The target is an HTH marR-type domain-containing protein from Bacilli.

Target sequence: MTIENIRQFNRYYTRILGVFDKRVFNLDYSMIDMRILGEIARNKGTTANQLAKFMRMDRSYLSRIVNKLEKAGYILRENDPNDKRIFRLFLTDEGEALNRYIEEQSNKQILELLHSLETKEITQLETAMNTIETILGQVVPKEMEEN

Starting nanobody, numbered sequentially along the chain: QVQLQESGGGLVQAGGSLRLSCAASERTLIGYSVGWFRQGPGKEREFAAAIFGFSQRTYYADSVKGRFTISRDNDKNTVYLQMNSLKPDDTAVYYCAAARFGGLRYVIDESRYDYWGQGTQVTVSS

Folding the sequences together gives this model.
Amino acid sequence: MTIENIRQFNRYYTRILGVFDKRVFNLDYSMIDMRILGEIARNKGTTANQLAKFMRMDRSYLSRIVNKLEKAGYILRENDPNDKRIFRLFLTDEGEALNRYIEEQSNKQILELLHSLETKEITQLETAMNTIETILGQVVPKEMEEN
Amino acid sequence: QVQLQESGGGLVQAGGSLRLSCAASERTLIGYSVGWFRQGPGKEREFAAAIFGFSQRTYYADSVKGRFTISRDNDKNTVYLQMNSLKPDDTAVYYCAAARFGGLRYVIDESRYDYWGQGTQVTVSS
Repeated sequence: MTIENIRQFNRYYTRILGVFDKRVFNLDYSMIDMRILGEIARNKGTTANQLAKFMRMDRSYLSRIVNKLEKAGYILRENDPNDKRIFRLFLTDEGEALNRYIEEQSNKQILELLHSLETKEITQLETAMNTIETILGQVVPKEMEEN
Repeated sequence: QVQLQESGGGLVQAGGSLRLSCAASERTLIGYSVGWFRQGPGKEREFAAAIFGFSQRTYYADSVKGRFTISRDNDKNTVYLQMNSLKPDDTAVYYCAAARFGGLRYVIDESRYDYWGQGTQVTVSS
């Protein structure tokens, strides 16, 4: 019953999040593509290995996304000043602008989801989400590890 | 697919002004960098101006800086090139182009643009 209830919630909530959308916000990018961009924005100077571990993704698949975004001019690689074999990931100015666009569109989507809810219901939702993060954070880190 | 159509070309006297339009159909220009290129008589096509897809920053060739202004109207799905203080050397076919991917080093490189309009003639008489 507990496992079944968690699985039912996961099926429901991933549909709400739109994780299957291959062209988010009228762009030729998937939800995963834009999530990778956003994680680089939040973790400037991360490596592909660190990012793949944090995202729980296949390393080759993540590398293809990073390469696509770099070719498009949204991501750049820089050698680590202390180890030339390490490439650190950053957003370009246009990549930062794209990330802000994605954040703005995501905020609008959330507001649309919430628009018919009462303030009390929104507060209850936030509390429930914080509880999920607190409990599962013991098993899966919320933040990327520093190196 | 993005289909681009230029308009607003014509004949104008030196010192005059024209406004070119690059209207997109089939798909929105949101997120597309748009560049204007021109080809004068007997010359190779050259970069004139561009507007970035997300940052909305603009970039101009030295030959047109201060005289040309590029802008975007997302509601009309159109990019404009305002050309002021026109000179006979500005006589060219003007092409708009849009790139699926953008970036600073890409906006001057015509090989990076995926979609092109048919061109509009601008003729500046002395």

Every structure and every effect on binding described here is predicted by computation rather than measured.

## Position 54: F54E

Against the starting design, which is the initial reference, F54E is far inferior by the score. The binder's Phe54, in CDR2, packs against the target's Leu27, Tyr74, Glu94, Ala97, Leu98 and Tyr101, and its backbone hydrogen-bonds to Glu94. With glutamate there, no reliable pose emerges. A charge is probably costly to bury in this largely hydrophobic patch, especially beside another carboxylate.

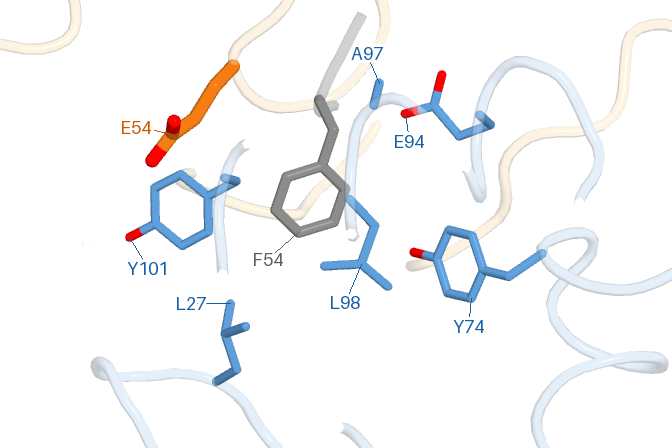
F54E is laid onto the earlier pose, with the old side chain gray, the new one orange, and target residues including Leu27, Tyr74, Leu98 and Tyr101 blue. Here and below, any dashes link polar atoms that lie close in one sampled model; a bond that most other predictions lack is treated as absent in the text.

## Position 30: I30D

The I30D variant is inferior by the score. Ile30 in CDR1 rests against the target's Tyr101, whereas the aspartate variant cannot be placed with confidence. A short, charged side chain is presumably a poor partner for that aromatic ring.

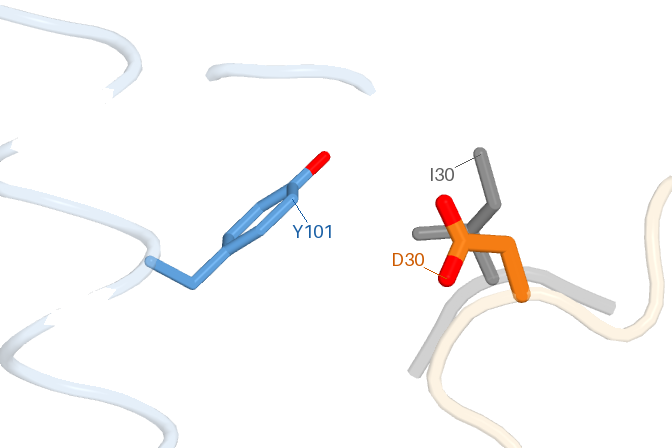
I30D is shown with the target's Tyr101.

## Position 53: G53R

G53R proves far inferior to the reference. Gly53 in CDR2 makes a backbone hydrogen bond to the target's Glu94, and arginine leaves the binding mode uncertain. Although its charge complements glutamate, the long side chain may find no room so close to Phe54's packing site.

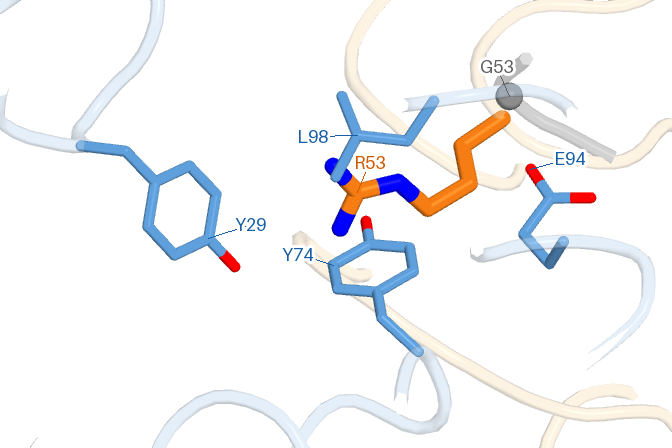
G53R is laid onto the earlier pose beside the target's Tyr29, Tyr74, Glu94 and Leu98.

## Position 101: F101R

By the score, F101R is inferior. The binder's Phe101, in CDR3, only grazes the target's Ala72 and Tyr74, yet replacing it leaves no dependable pose. Such light contacts explain little, though an aromatic ring may support the loop better than a flexible, charged chain.

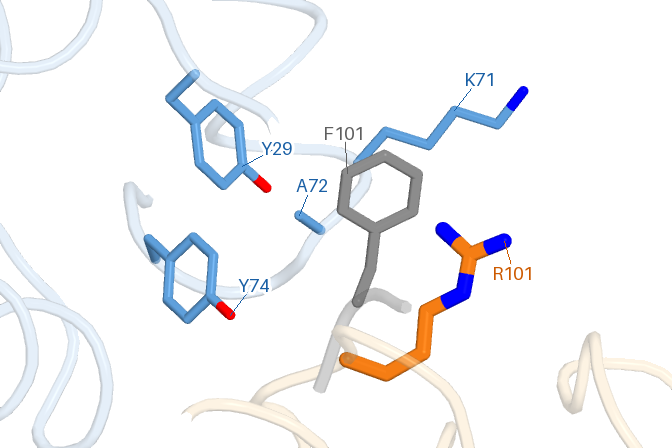
F101R is shown with the target's Tyr29, Lys71, Ala72 and Tyr74.

## Position 102: G102I

G102I gives a far inferior variant. Gly102 in CDR3 forms a backbone-to-backbone hydrogen bond with the target's Ala72, and with isoleucine the complex is no longer confidently modelled. This bond requires the two main chains to approach closely, which a bulky, branched side chain probably obstructs.

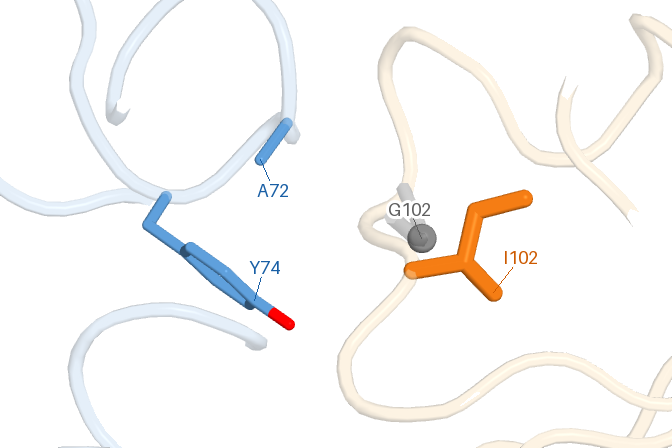
G102I is shown with the target's Ala72 and Tyr74.

## Position 110: E110P

The score finds E110P about level with the reference. Neither glutamate nor proline at this CDR3 position makes a lasting contact with the target, which may explain the indifference. The starting design remains the reference.

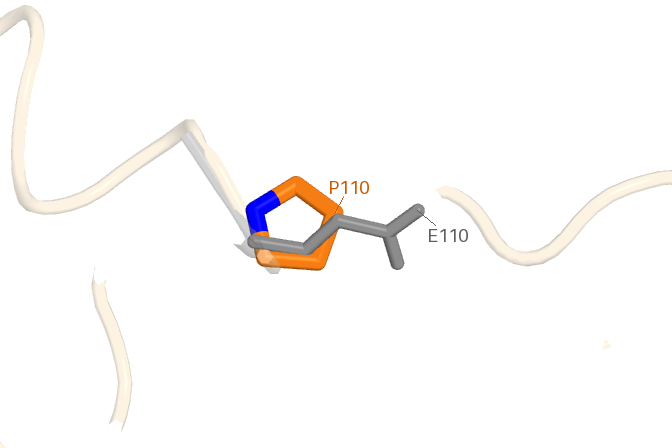
E110P is shown with no target residue near enough to be drawn.

## Position 103: G103A

G103A is superior by the score and becomes the reference. Gly103 in CDR3 brushes the target's Gly73, and alanine brushes Ala72 as well. Meanwhile the binder's Arg27 loses both its salt bridge to the target's Asp28 and its proximity to the like-charged Arg23. These shifts do not clearly account for the gain. One possibility is that alanine restrains a flexible loop while remaining small enough to fit.

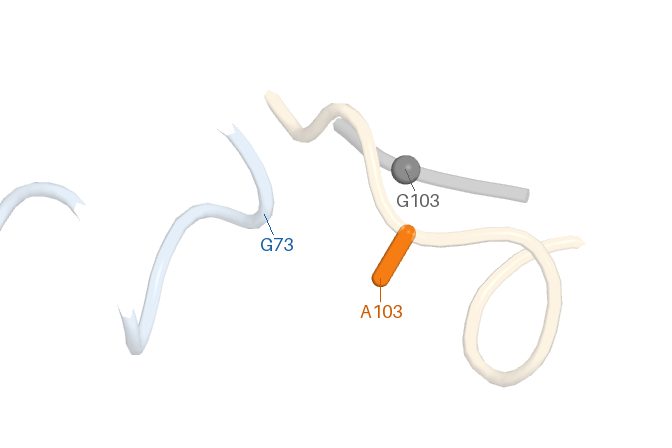
G103A is shown with the target's Gly73.

## Positions 55, 100 and 101: S55T+R100N+F101W

The variant S55T+R100N+F101W is superior to the reference, and all three changes are carried forward with Ala103. In CDR2, Thr55 keeps serine's backbone and side-chain hydrogen bonds to the target's Glu94 and adds packing against Asp93 and Glu94. Threonine suits this role because it retains the hydroxyl while supplying a methyl group.

In CDR3, Arg100 packs against the target's Leu27 and forms a salt bridge with Asp28, while its replacement, asparagine, rests on Tyr29 instead. Trp101 packs against the target's Ala72, which phenylalanine only skims. The binder's Arg27 also regains its salt bridge to Asp28 and its closeness to Arg23. Because the changes arrive together, none can be credited individually.

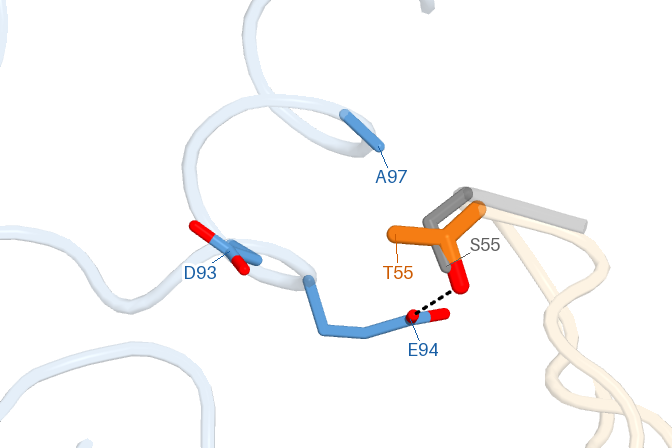
S55T is shown with the target's Asp93, Glu94 and Ala97.

## Position 100: N100Y

N100Y is inferior to the new reference by the score. The binder's Asn100 packs against the target's Tyr29, and tyrosine extends that contact to Leu27 and Asp28. The wider contact does not explain the decline, although this partly polar loop may accommodate a compact amide more comfortably than a large ring.

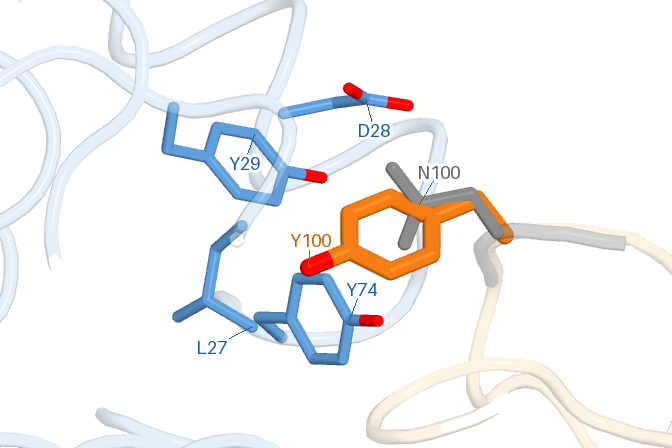
N100Y is shown with the target's Leu27, Asp28, Tyr29 and Tyr74.

## Positions 31, 55 and 57: G31I+T55V+R57L

Together, G31I+T55V+R57L give a far inferior score. In the reference, Gly31 of CDR1 lies lightly against the target's Tyr74, Thr55 hydrogen-bonds to Glu94, and Arg57 of CDR2 forms a salt bridge with Asp93. The variant has no trustworthy pose. Valine removes the hydroxyl and leucine the positive charge that complement these acidic residues, while isoleucine adds bulk. Any of the three could contribute.

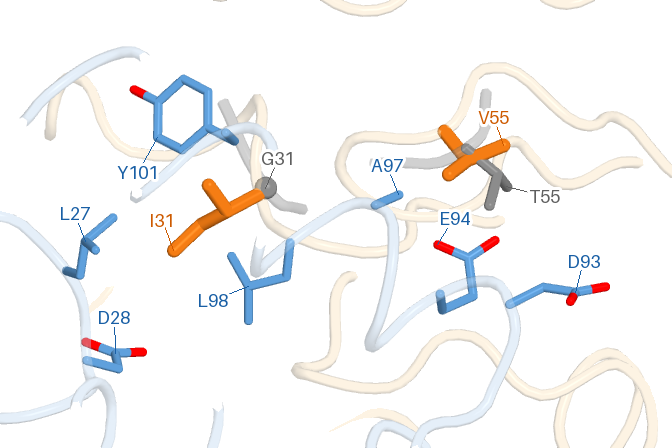
T55V and G31I are shown with target residues including Leu27, Asp93, Glu94 and Tyr101.

## Position 27: R27L

With R27L, the design is inferior by the score. Arg27 in CDR1 pairs with the target's Asp28 despite lying near Arg23, whereas leucine makes only glancing contact with Arg23 and Asn26. New hydrogen bonds run from the binder's Tyr32 to the target's Arg23 and Asn26 backbone, and from the binder's Asn100 to the Asp28 backbone.

However, Gly53 loses its bond to the target's Glu94, and Phe54 loses contact with Tyr74. The disturbance of CDR2 may matter as much as the missing salt bridge, since G103A loses that bridge and still improves.

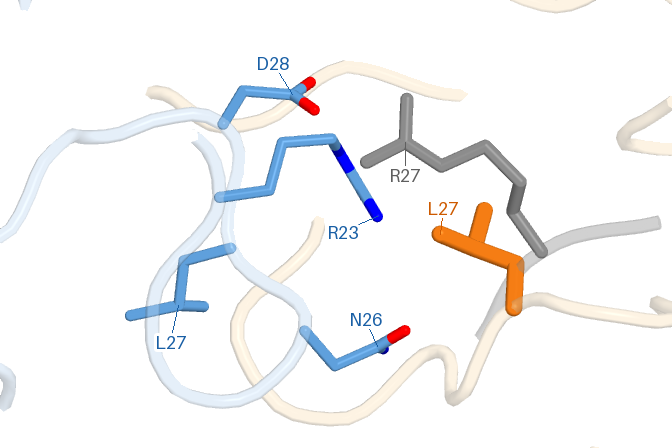
R27L is shown with the target's Arg23, Asn26, Leu27 and Asp28.

## Position 31: G31Y

The score rates G31Y far inferior. Where Gly31 just reaches the target's Tyr74, tyrosine packs against Tyr101, and the binder's Ile30 loses its own contact with that ring. Gly53 also loses its bond to the target's Glu94, and Phe54 separates from Leu27.

The binder's Thr28 gains contact with the target's Asn26, and Asn100 with Leu27 and the Asp28 backbone, apparently without compensating. Bulk at position 31 seems to displace established contacts, a reading consistent with the variant containing G31I.

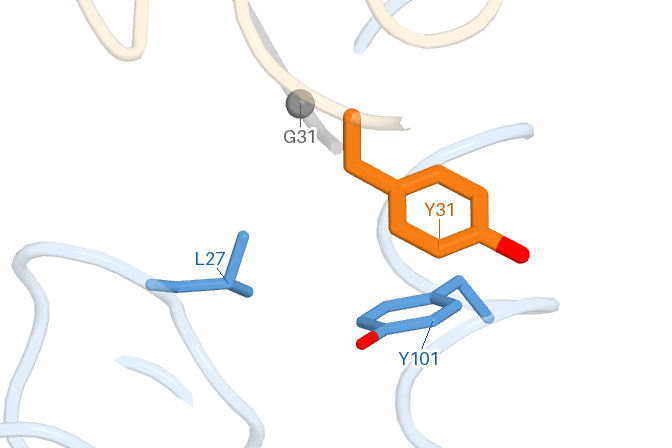
G31Y is shown with the target's Leu27 and Tyr101.

## Positions 27, 106 and 112: R27K+Y106N+R112H

R27K+Y106N+R112H is far inferior to the reference. Beforehand, the binder's Arg27 pairs with the target's Asp28, while in CDR3 Tyr106 hydrogen-bonds to the target's Lys71 backbone and Arg112 grazes Lys71. Afterward, the prediction settles on no convincing arrangement. Lysine preserves the charge but alters the bonding geometry, and asparagine may be too short to replace tyrosine. The effects of the three changes cannot be separated.

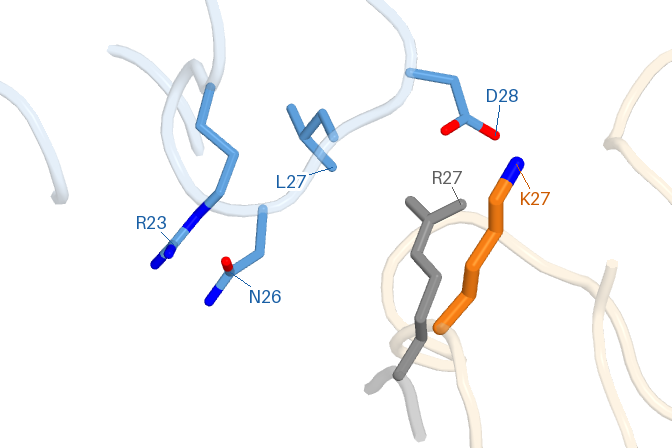
R27K is shown with the target's Arg23, Asn26, Leu27 and Asp28.

## Position 27: R27Y

The R27Y variant is inferior by the score. Tyrosine packs against the target's Asn26, giving up arginine's salt bridge to Asp28 and its proximity to Arg23. The binder's Tyr32 gains a hydrogen bond to the Asn26 backbone, and Asn100 packs against Asp28 and bonds to its backbone. As with leucine, though, Phe54 loses the target's Tyr74. Arginine may therefore help maintain a pose that seats Phe54 fully.

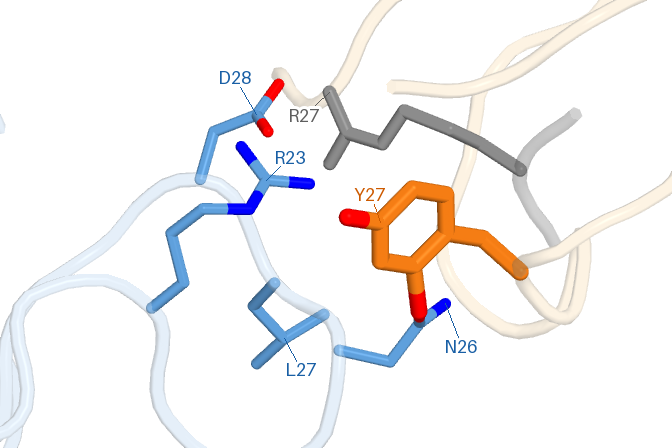
R27Y is shown with the target's Arg23, Asn26, Leu27 and Asp28.

## Position 100: N100G

By the score, N100G is far inferior. The binder's Asn100 packs against the target's Tyr29, while glycine has only faint contact with Tyr29, Ala72 and Tyr74. Removing the side chain probably leaves a gap and loosens CDR3. Taken with N100Y, this suggests that an intermediate size suits the position.

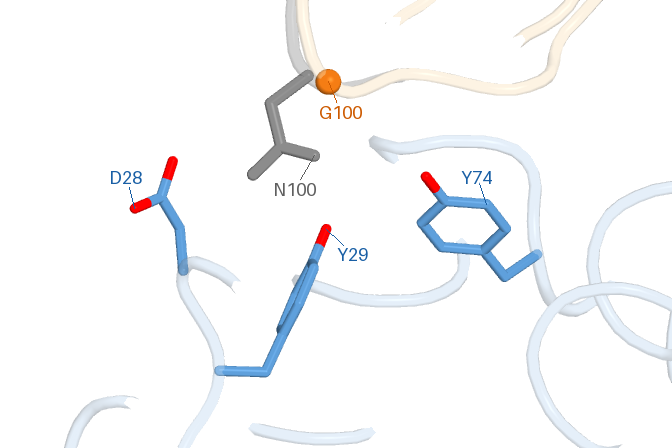
N100G is shown with the target's Asp28, Tyr29 and Tyr74.

## Position 53: G53P

G53P is superior by the score and becomes the reference. Glycine's backbone hydrogen bond to the target's Glu94 gives way to packing of proline against the same residue, so that bond is evidently dispensable. Unlike arginine, proline is compact, and its ring may hold CDR2 in a shape suited to the contacts of Phe54 and Thr55.

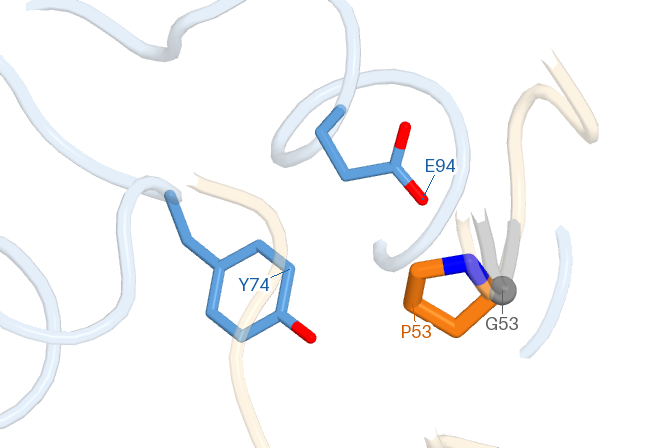
G53P is shown with the target's Tyr74 and Glu94.

## What the predictions favor

The best design carries G53P+S55T+R100N+F101W+G103A. It is far superior to the start by the score, and its interface is predicted with confidence.

Final sequence: QVQLQESGGGLVQAGGSLRLSCAASERTLIGYSVGWFRQGPGKEREFAAAIFPFTQRTYYADSVKGRFTISRDNDKNTVYLQMNSLKPDDTAVYYCAAANWGALRYVIDESRYDYWGQGTQVTVSS

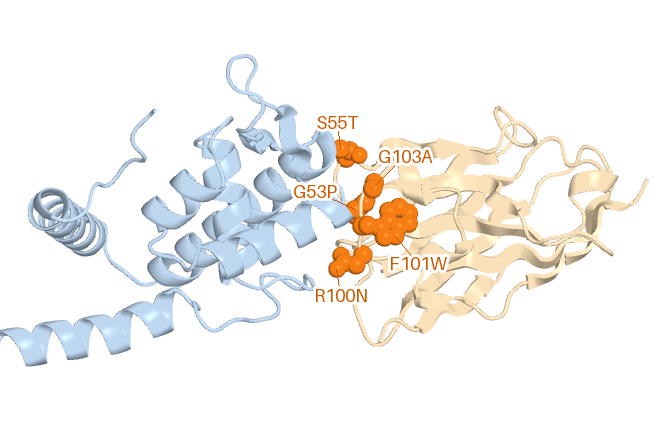
The final complex has the target in pale blue, the binder in pale orange, and side chains that differ from the start as orange spheres.

The predictions favor an aromatic anchor at binder position 54, set among the target's Leu27, Tyr74, Ala97, Leu98 and Tyr101, with hydrophobic Ile30 also covering Tyr101. Around the target's Glu94, they favor packing from Phe52 and a compact Pro53, plus a hydroxyl at 55. Arginines at binder positions 57 and 27 complement the target's Asp93 and Asp28, although the role of Arg57 is never isolated.

In CDR3, the preferred arrangement has a medium-sized Asn100 against the target's Tyr29, an aromatic residue at 101 against Ala72, glycine at 102 for the backbone bond, and alanine at 103. Tyr106 reaches the target's Lys71 backbone. The changes to avoid are charges at binder positions 30, 54 and 101, large side chains at 31, 53 and 102, glycine or tyrosine at 100, and leucine or tyrosine at 27. Added contacts appear to be a poor trade when they loosen Phe54's packing.